A tryptophan, with a broad ring for packing and a ring NH for hydrogen bonding, is the landmark of this site on CB1 cannabinoid receptor-interacting protein 1 from Trichuris. Around it lie loops and strands rich in lysine and arginine. The binder is an 82-residue minibinder with two helices joined by a long loop. All structures and outcomes here are computed predictions, untested at the bench.

Target sequence: MIPAQSPVNFEIAIRFRCLKPPIDAVTFKVDGGRFPTSSRTIKLYRDTCYDLCISSTADCHLEDVEVNGETLLCEPNLDGSLLARWSTSGFGKTKSRKRNAVRLTFRGTFGELTHSLQCKFYDPTDLHAQWGDKFVCMKLECRSGEAGVTSVVQEELK

Starting binder: SKEERLLEKLDDIAWYTRVARQQVDFLRKYLRNQRAAGRPIGINYSEEASSDDLTEDPVDDIKQTRERLGEAIEDFFEILRE

Predicted structure:
């Protein structure tokens, strides 16, 4: 356990790539206070593979990433980022007026960090998954505080 | 580089253009179905499609696509002028 000390801020950046040609980007929509988890819903295909390129600020080395408790197969890049391939085969189509929570868990020199995404999963043939705001990168501002507790304090989609 | 930033904006423009085509095709199919069913066409479609699901208001969706496409085009020309 680390003694009490000043909070340390760092950033985790996750670059998403959809592996469903000709589609390579992911979209989101703002749905406001309709759901308690987030004001934004990330739109994803079920039964689809996504590449996640995960990097952190220089002093935070990433070791692995889990999605809903399942550790992803990761390959380190030369620049220190992790390339993870995520399959959504374990998710069904999201029911009308519902959203799915997808729990990401990151492990590294900072310990463990968990962040929940608000998602909607579409059938692979549903073009509506592409309708919304295009993004390629999710940036998480993180804080590692007393007793080694690490949390996400801000999320930005770019 | 300036070239890379320009190419990225062209990719955004291409993306939203493709989505707009999909949305037009969806609206065309909707209008045909409404006529075949003898239902009114017009502003009531927006109210009828105003459920709390993300994908059920194609009129609002195409307006958003227009806005994003316009932003990408403006960004492209702003970079070009640097």
């Amino acid at each position: 356990m680390i003694p009490a000390q000043s909070p340390v801020n760092f950033e985790i950046a996750i670059r998403f790539r959809c592996l469903k040609p000709p589609i390579d980007a992911v979209t989101f929509k703002v749905d406001g206070g309709r759901f308690p988890t987030s004001s934004r819903t990330i739109k994803l295909y079920r039964d689809t593979c996504y590449d996640l390129c995960i990097s952190s600020t220089a002093d935070c080395h990433l070791e692995d990433v889990e999605v809903n408790g399942e550790t992803l197969l990761c390959e380190p890049n030369l620049d220190g980022s992790l390339l993870a391939r995520w399959s959504t085969s374990g998710f069904g189509k999201t029911k009308s007026r519902k959203r799915n929570a997808v729990r990401l868990t990151f492990r590294g020199t900072f310990g463990e960090l968990t962040h929940s995404l608000q998602c909607k999963f579409y059938d692979p043939t549903d073009l509506h998954a592409q309708w919304g705001d295009k993004f390629v990168c999710m940036k998480l501002e993180c804080r590692s505080g007393e007793a080694g507790v690490t949390s996400v304090v801000q999320e930005e989609l770019k | 580089s300036k070239e890379e930033r320009l190419l990225e904006k062209l990719d955004d423009i291409a993306w939203y253009t493709r989505v707009a085509r999909q949305q037009v095709d969806f609206l065309r199919k909707y209008l045909r179905n409404q006529r075949a069913a003898g239902r009114p066409i017009g502003i009531n479609y927006s109210e009828e499609a105003s459920s709390d699901d993300l994908t059920e208001d194609p009129v609002d969706d195409i307006k958003q696509t227009r806005e994003r496409l316009g932003e990408a085009i403006e960004d492209f020309f702003e970079i070009l002028r640097e």

That tryptophan is the target's Trp131. Initially, the binder's Val19, Gln22, Gln23 and Phe26 in helix 1 meet it, as does Asp61 in helix 2. Mutations always refer to the binder, and each mutant is compared with the parent, the best design so far.

## Mutant 1

Would making D52E, D53A and L54K in the loop give a better binder?

Result: No, a much worse one is predicted. Ala53 loses aspartate's salt bridge to the target's Lys120 and hydrogen bond to the Arg97 backbone. Lys54 gives up leucine's contacts with the target's Lys29, Asp31 and Arg99. The binder shifts, and Glu52's backbone bonds to the target's Ser96. A more positive loop probably suits this basic surface poorly.

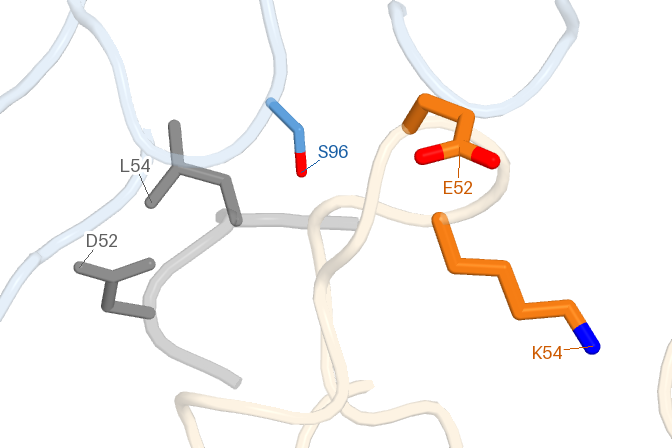
D52E and L54K near the target's Ser96, with the old binder overlaid on the new pose, old side chains gray, new ones orange and target residues blue. The close-ups each come from a single predicted structure, whose polar contacts are dashed; the description keeps to bonds found in a majority of the models.

## Mutant 2

True or false: F26I, D61W and R68K strengthen binding.

Result: False; predicted binding is far weaker, with no reliable placement. In the parent, Phe26 rests against the target's His128 and Trp131, while Asp61 and Arg68 form salt bridges with its Lys29 and Asp133. Losing an aromatic ring and a negative charge could both matter.

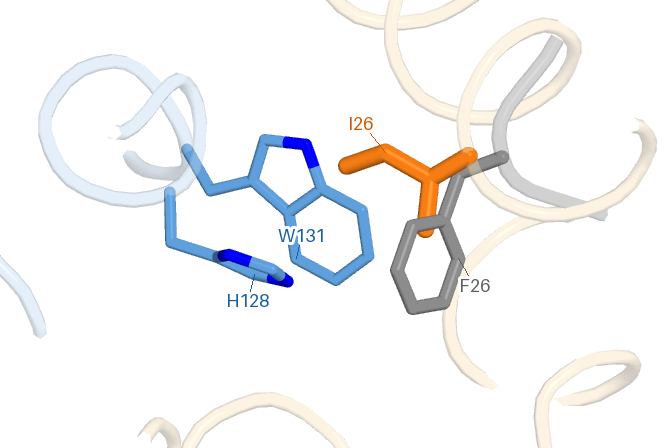
F26I beside the target's His128 and Trp131.

## Mutant 3

Would the L54E, D61Y, R68E mutant bind better or worse than the parent?

Result: Far worse, by prediction, and its position is uncertain. Tyr61 cannot form a salt bridge with the target's Lys29, and Glu68 would be expected to repel its Asp133.

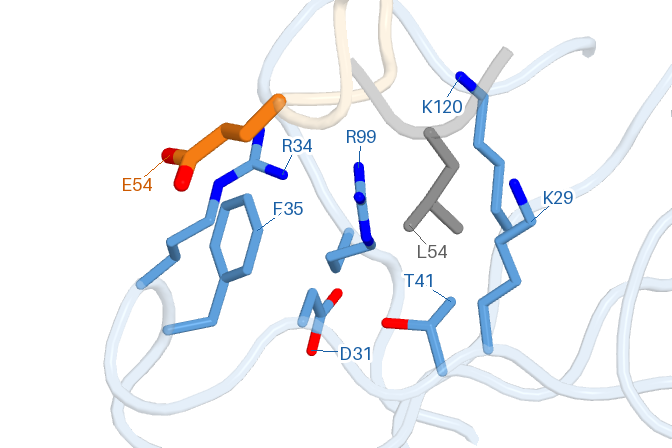
L54E overlaid on the parent's pose, near the target's Lys29, Asp31, Arg99 and Lys120.

## Mutant 4

Do Q22A, L54Y and R68Y weaken the interaction?

Result: Yes, the modelled interaction weakens greatly, and no trustworthy arrangement emerges. Alanine cannot make Gln22's hydrogen bonds to the target's Gln130 and Trp131. Tyrosine adds bulk to the loop at 54 and removes the charge at 68.

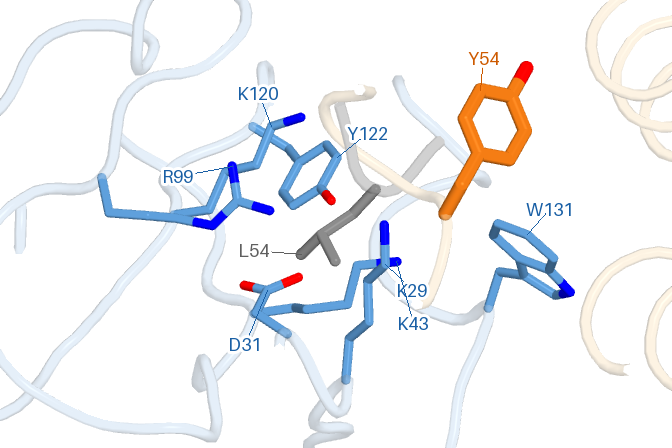
L54Y near the target's Lys29, Lys43, Arg99 and Trp131.

## Mutant 5

Would D12F, R18V and F26M in helix 1 give a better binder?

Result: No, a much worse one is expected, without a dependable fit. Hydrophobic replacements cannot keep Asp12's salt bridge to the target's Lys134 or Arg18's hydrogen bond to its Gln130. Met26 also removes the ring beside the target's Trp131.

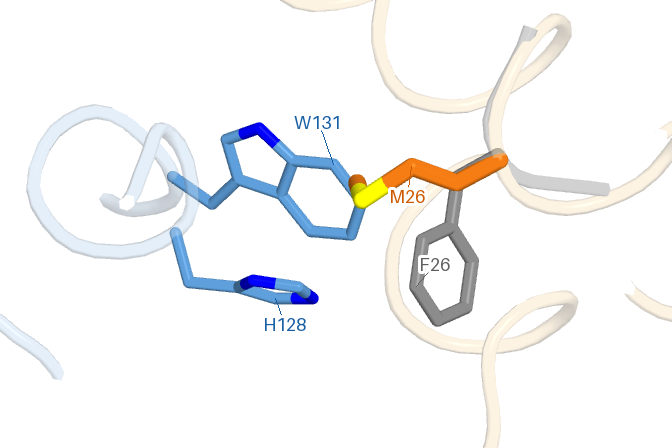
F26M overlaid on the parent's pose, beside the target's His128 and Trp131.

## Mutant 6

True or false: G42S, R68K and E78A strengthen binding.

Result: False; computed binding drops sharply. Positions 42 and 78 make no lasting target contact before or after, and Lys68 keeps the salt bridge to the target's Asp133, though with less packing. The binder moves, separating its Asp12 from the target's Lys134 and its Trp15 from Thr27 and Gln130. The mutated residues' own contacts hardly explain so large a loss.

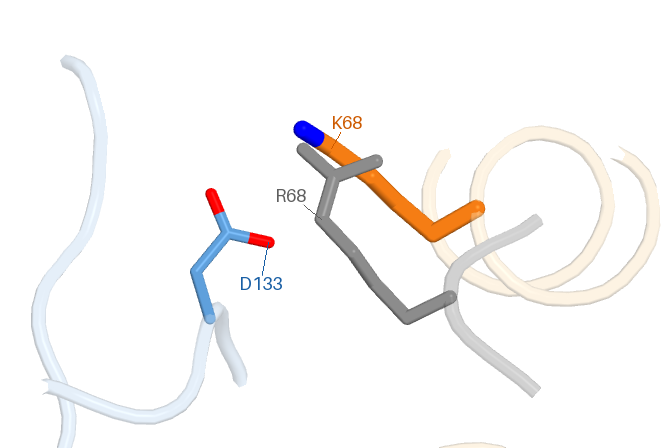
R68K beside the target's Asp133.

## Mutant 7

Would the Q23Y, F26M, D52S mutant bind better or worse?

Result: Much worse, as modelled. Tyr23 adds hydrogen bonds to the target's backbone at Trp131 and Gly132. However, Met26 loses the target's His128, Ser52 loses its Arg97, and the repositioned binder's Trp15 and Arg18 leave its Gln130. The new bonds apparently cannot compensate.

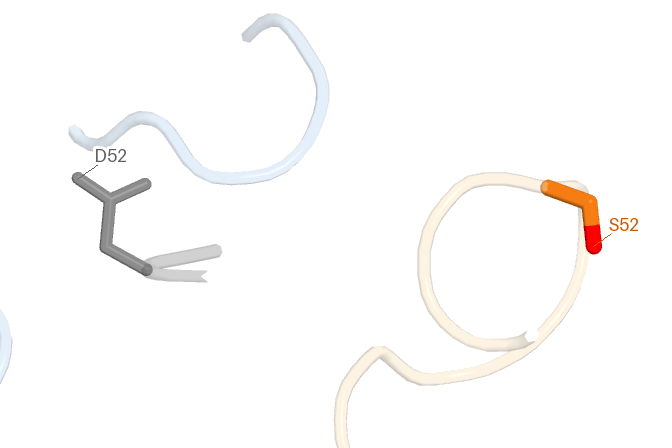
D52S, with the old binder overlaid on the new pose and no target residue close enough to draw.

## Mutant 8

Do Q23R, D61V and Q64L weaken the interaction?

Result: Yes, severely in the prediction, which cannot place the binder reliably. Arg23 adds positive charge where glutamine meets the target's Trp131. Val61 removes the acid paired with the target's Lys29, a residue Gln64 only grazes in the parent. A poorer charge match is plausible.

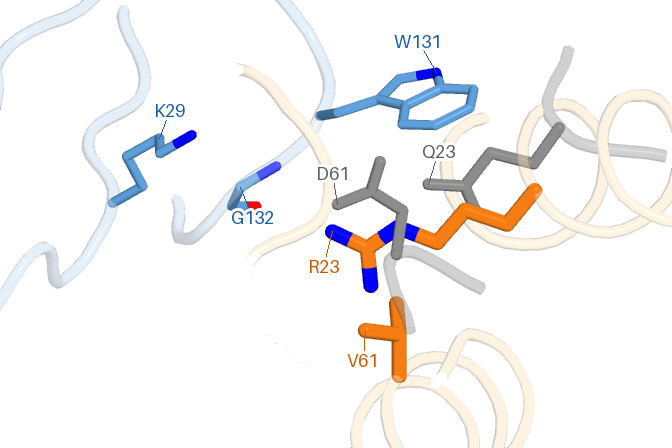
Q23R and D61V near the target's Lys29, Trp131 and Gly132.

## Mutant 9

Would L54D, D61L and R68K give a better binder?

Result: No, a far worse one is predicted. Leu61 still touches the target's Trp131, Asp54 takes over the salt bridge to its Lys29, and Lys68 holds its Asp133. Meanwhile, the binder's Trp15 and Val19 lose the target's Ile23 and Gln130, respectively. An acid in the loop may be no substitute for one on helix 2.

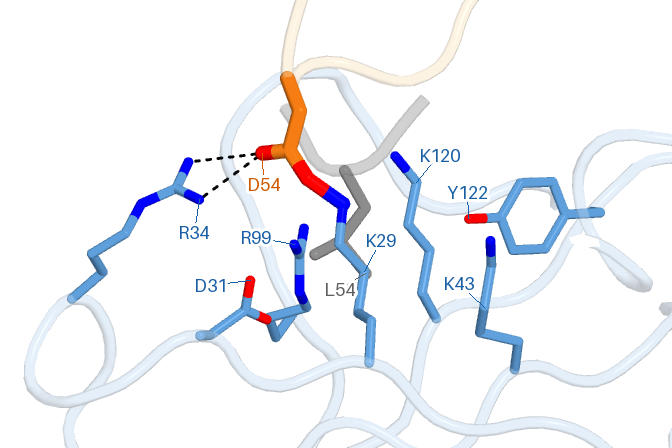
L54D near the target's Lys29, Asp31, Lys43 and Lys120.

## Mutant 10

True or false: R18Y, Q23E and L54H strengthen binding.

Result: False; binding is expected to be much weaker, and the placement is doubtful. The mutations replace Arg18's hydrogen-bonding group at the target's Gln130, put a charge where Gln23 meets its Trp131, and make position 54 more polar. Their effects cannot be separated.

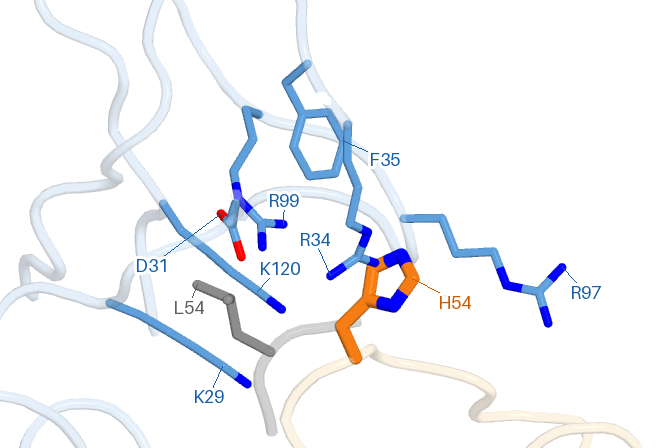
L54H near the target's Lys29, Asp31, Arg97 and Arg99.

## Mutant 11

Would the S51D, L54M, T55V mutant bind better or worse?

Result: Neither; it is predicted to be about the same, so the parent stays. Met54 drops leucine's contacts, and position 55 remains unengaged. Asp51's backbone bonds to the target's Arg99, and the binder's Asp52 gains a salt bridge to its Lys120. Leu54's packing therefore seems replaceable.

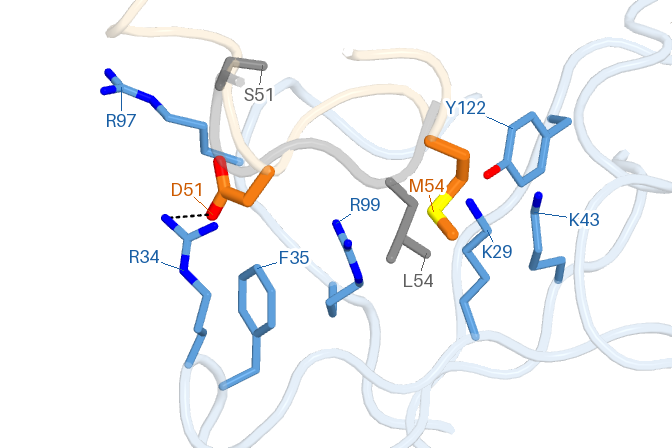
L54M and S51D near the target's Lys29, Arg97 and Arg99.

## Mutant 12

Do F26Y, L54E and R68H weaken the interaction?

Result: Yes, the computed interaction is weaker. Tyr26 preserves the ring contacts, and Glu54 gains salt bridges to the target's Lys43 and Lys120 and a hydrogen bond to its Tyr122. His68 reduces the salt bridge with the target's Asp133 to a hydrogen bond, which may contribute to the loss.

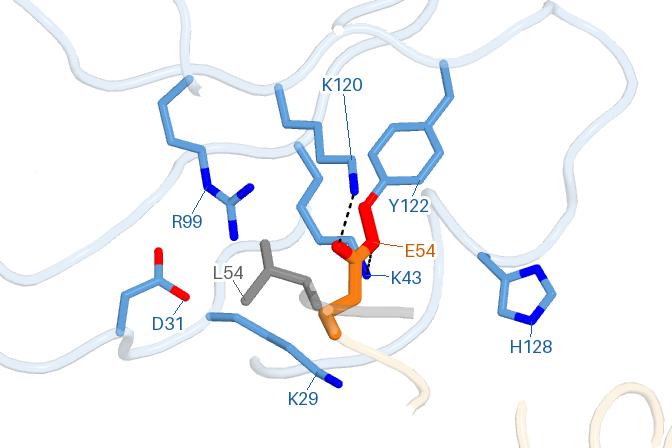
L54E near the target's Lys43, Lys120 and Tyr122.

## Mutant 13

Would D11E, Q22N and D52K give a better binder?

Result: No, a worse one is predicted. Asn22 keeps glutamine's partners, but Glu11 loses a faint contact with the target's Lys134, and Lys52 leaves its Arg97, perhaps through repulsion. The binder resettles, pulling its Trp15 from the target's Ile23 and Gln130.

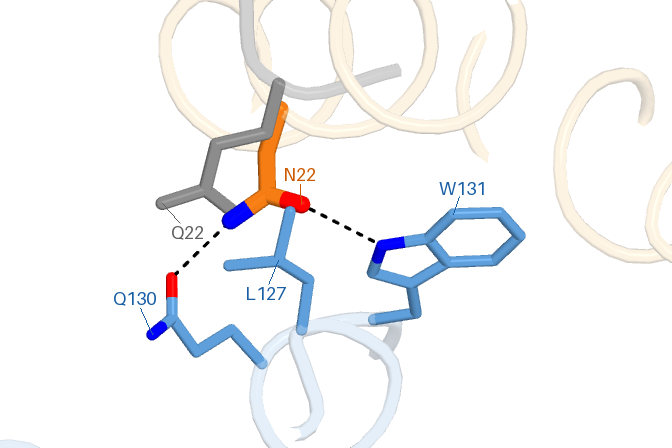
Q22N beside the target's Leu127, Gln130 and Trp131.

## Mutant 14

True or false: Q22M, P58T and E67R strengthen binding.

Result: True, predicted binding improves greatly, and this mutant becomes the parent. Met22 lies against the target's Leu127 and Gln130 without glutamine's hydrogen bonds. Thr58 in helix 2 reaches the target's Trp131, which proline does not, while Arg67 makes no lasting contact.

The binder adopts a new position in which its Trp15, Tyr16 and Glu47 hydrogen-bond to the target's Gly132, Asp133 and Ser96, respectively. Asp12's salt bridge and some Trp15 packing disappear. Removing proline may let helix 2 seat better, but no mutation is tested alone.

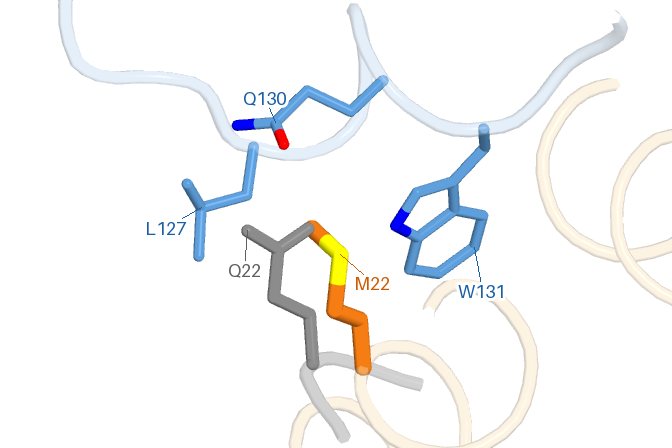
Q22M beside the target's Leu127, Gln130 and Trp131.

## Mutant 15

Would the W15E, Q23Y, S51D mutant bind better or worse than this parent?

Result: Far worse, by prediction. Glu15 loses tryptophan's packing with the target's Thr27 and Lys134 and its bond to the Gly132 backbone. Tyr23 still meets the target's Trp131. Asp51 pairs with the target's Lys93 but approaches its Asp123 and Asp126. Both the missing ring and charge repulsion are plausible causes.

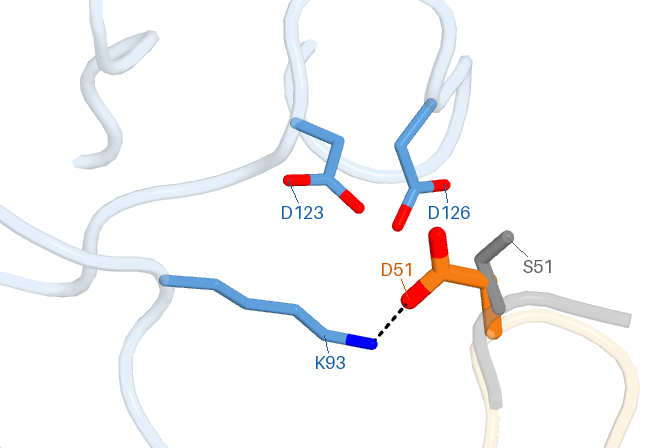
S51D near the target's Lys93, Asp123 and Asp126.

## Mutant 16

Do M22Q, E56D and T58S weaken the interaction?

Result: No, the modelled interaction tightens, and this mutant becomes the parent. Gln22 restores hydrogen bonds to the target's Gln130 and Trp131. The shorter Asp56 keeps the salt bridge to the target's Arg97 and adds packing, while Ser58 only brushes its His128 and Trp131. The binder's Trp15 regains the target's Gln130. This suggests that neither Met22 nor Thr58's packing is essential to the earlier gain.

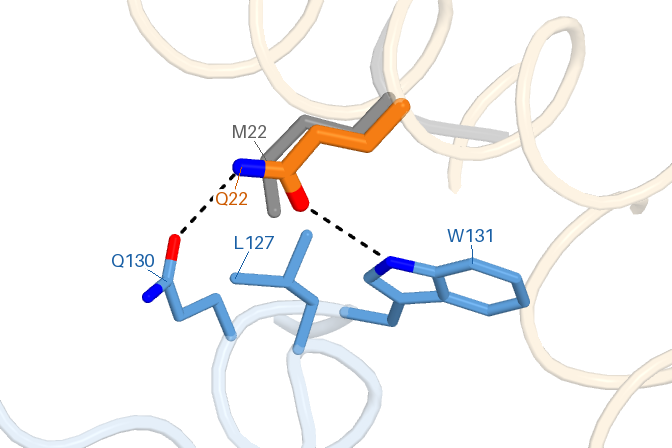
M22Q beside the target's Leu127, Gln130 and Trp131.

## Mutant 17

Would F26N, D61G and R68N give a better binder?

Result: No, a much worse one is expected. Asn26 loses the target's His128, Gly61 loses salt bridges to its Lys29 and Lys43, and Asn68 retains only a hydrogen bond to its Asp133. Glycine may also loosen helix 2. New salt bridges from the binder's Asp12 and Asp56 apparently fall short.

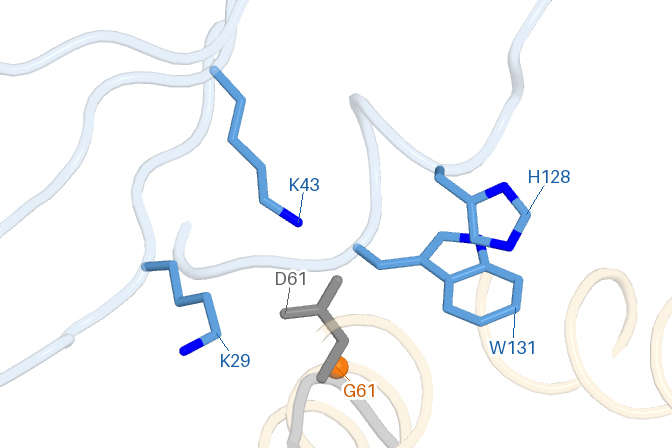
D61G near the target's Lys29, Lys43, His128 and Trp131.

## What the target wants

Mutant 16 is the best overall, predicted to bind far better than the start, with a confidently modelled interface. Its net mutations are E56D, P58S and E67R.

Final binder: SKEERLLEKLDDIAWYTRVARQQVDFLRKYLRNQRAAGRPIGINYSEEASSDDLTDDSVDDIKQTRRRLGEAIEDFFEILRE

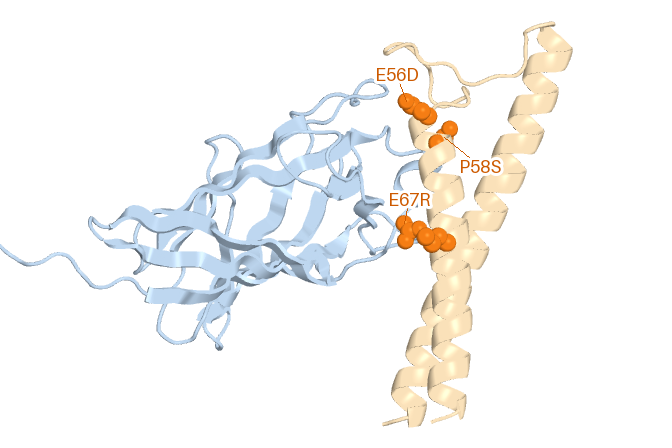
The final complex, with the target pale blue, the binder pale orange and side chains that differ from the start as orange spheres.

The predictions favor surrounding the target's Trp131 with the binder's Val19, Gln23, Phe26 and Ile62. They favor a large ring at 15, against the target's Ile23, Thr27 and Lys134, and hydrogen-bonding side chains at 16, 18 and 22: tyrosine for its Asp133, arginine and glutamine for its Gln130.

The target's basic surface suits acids. The binder's Glu47 and Glu48 pair with Lys98 and Lys95, Asp56 with Arg97, Asp57 with Lys29, Arg34, Arg99 and Lys120, and Asp61 with Lys29 and Lys43. The target's Asp133 suits the binder's Arg68, and a small polar residue appears preferable to proline at 58.

The predictions discourage replacing Trp15, Phe26, Asp61 or Arg68, adding lysine at 52 or 54, and crowding the target's Asp123 and Asp126 with another acid. Because mutations always come in groups, each of these preferences remains an inference.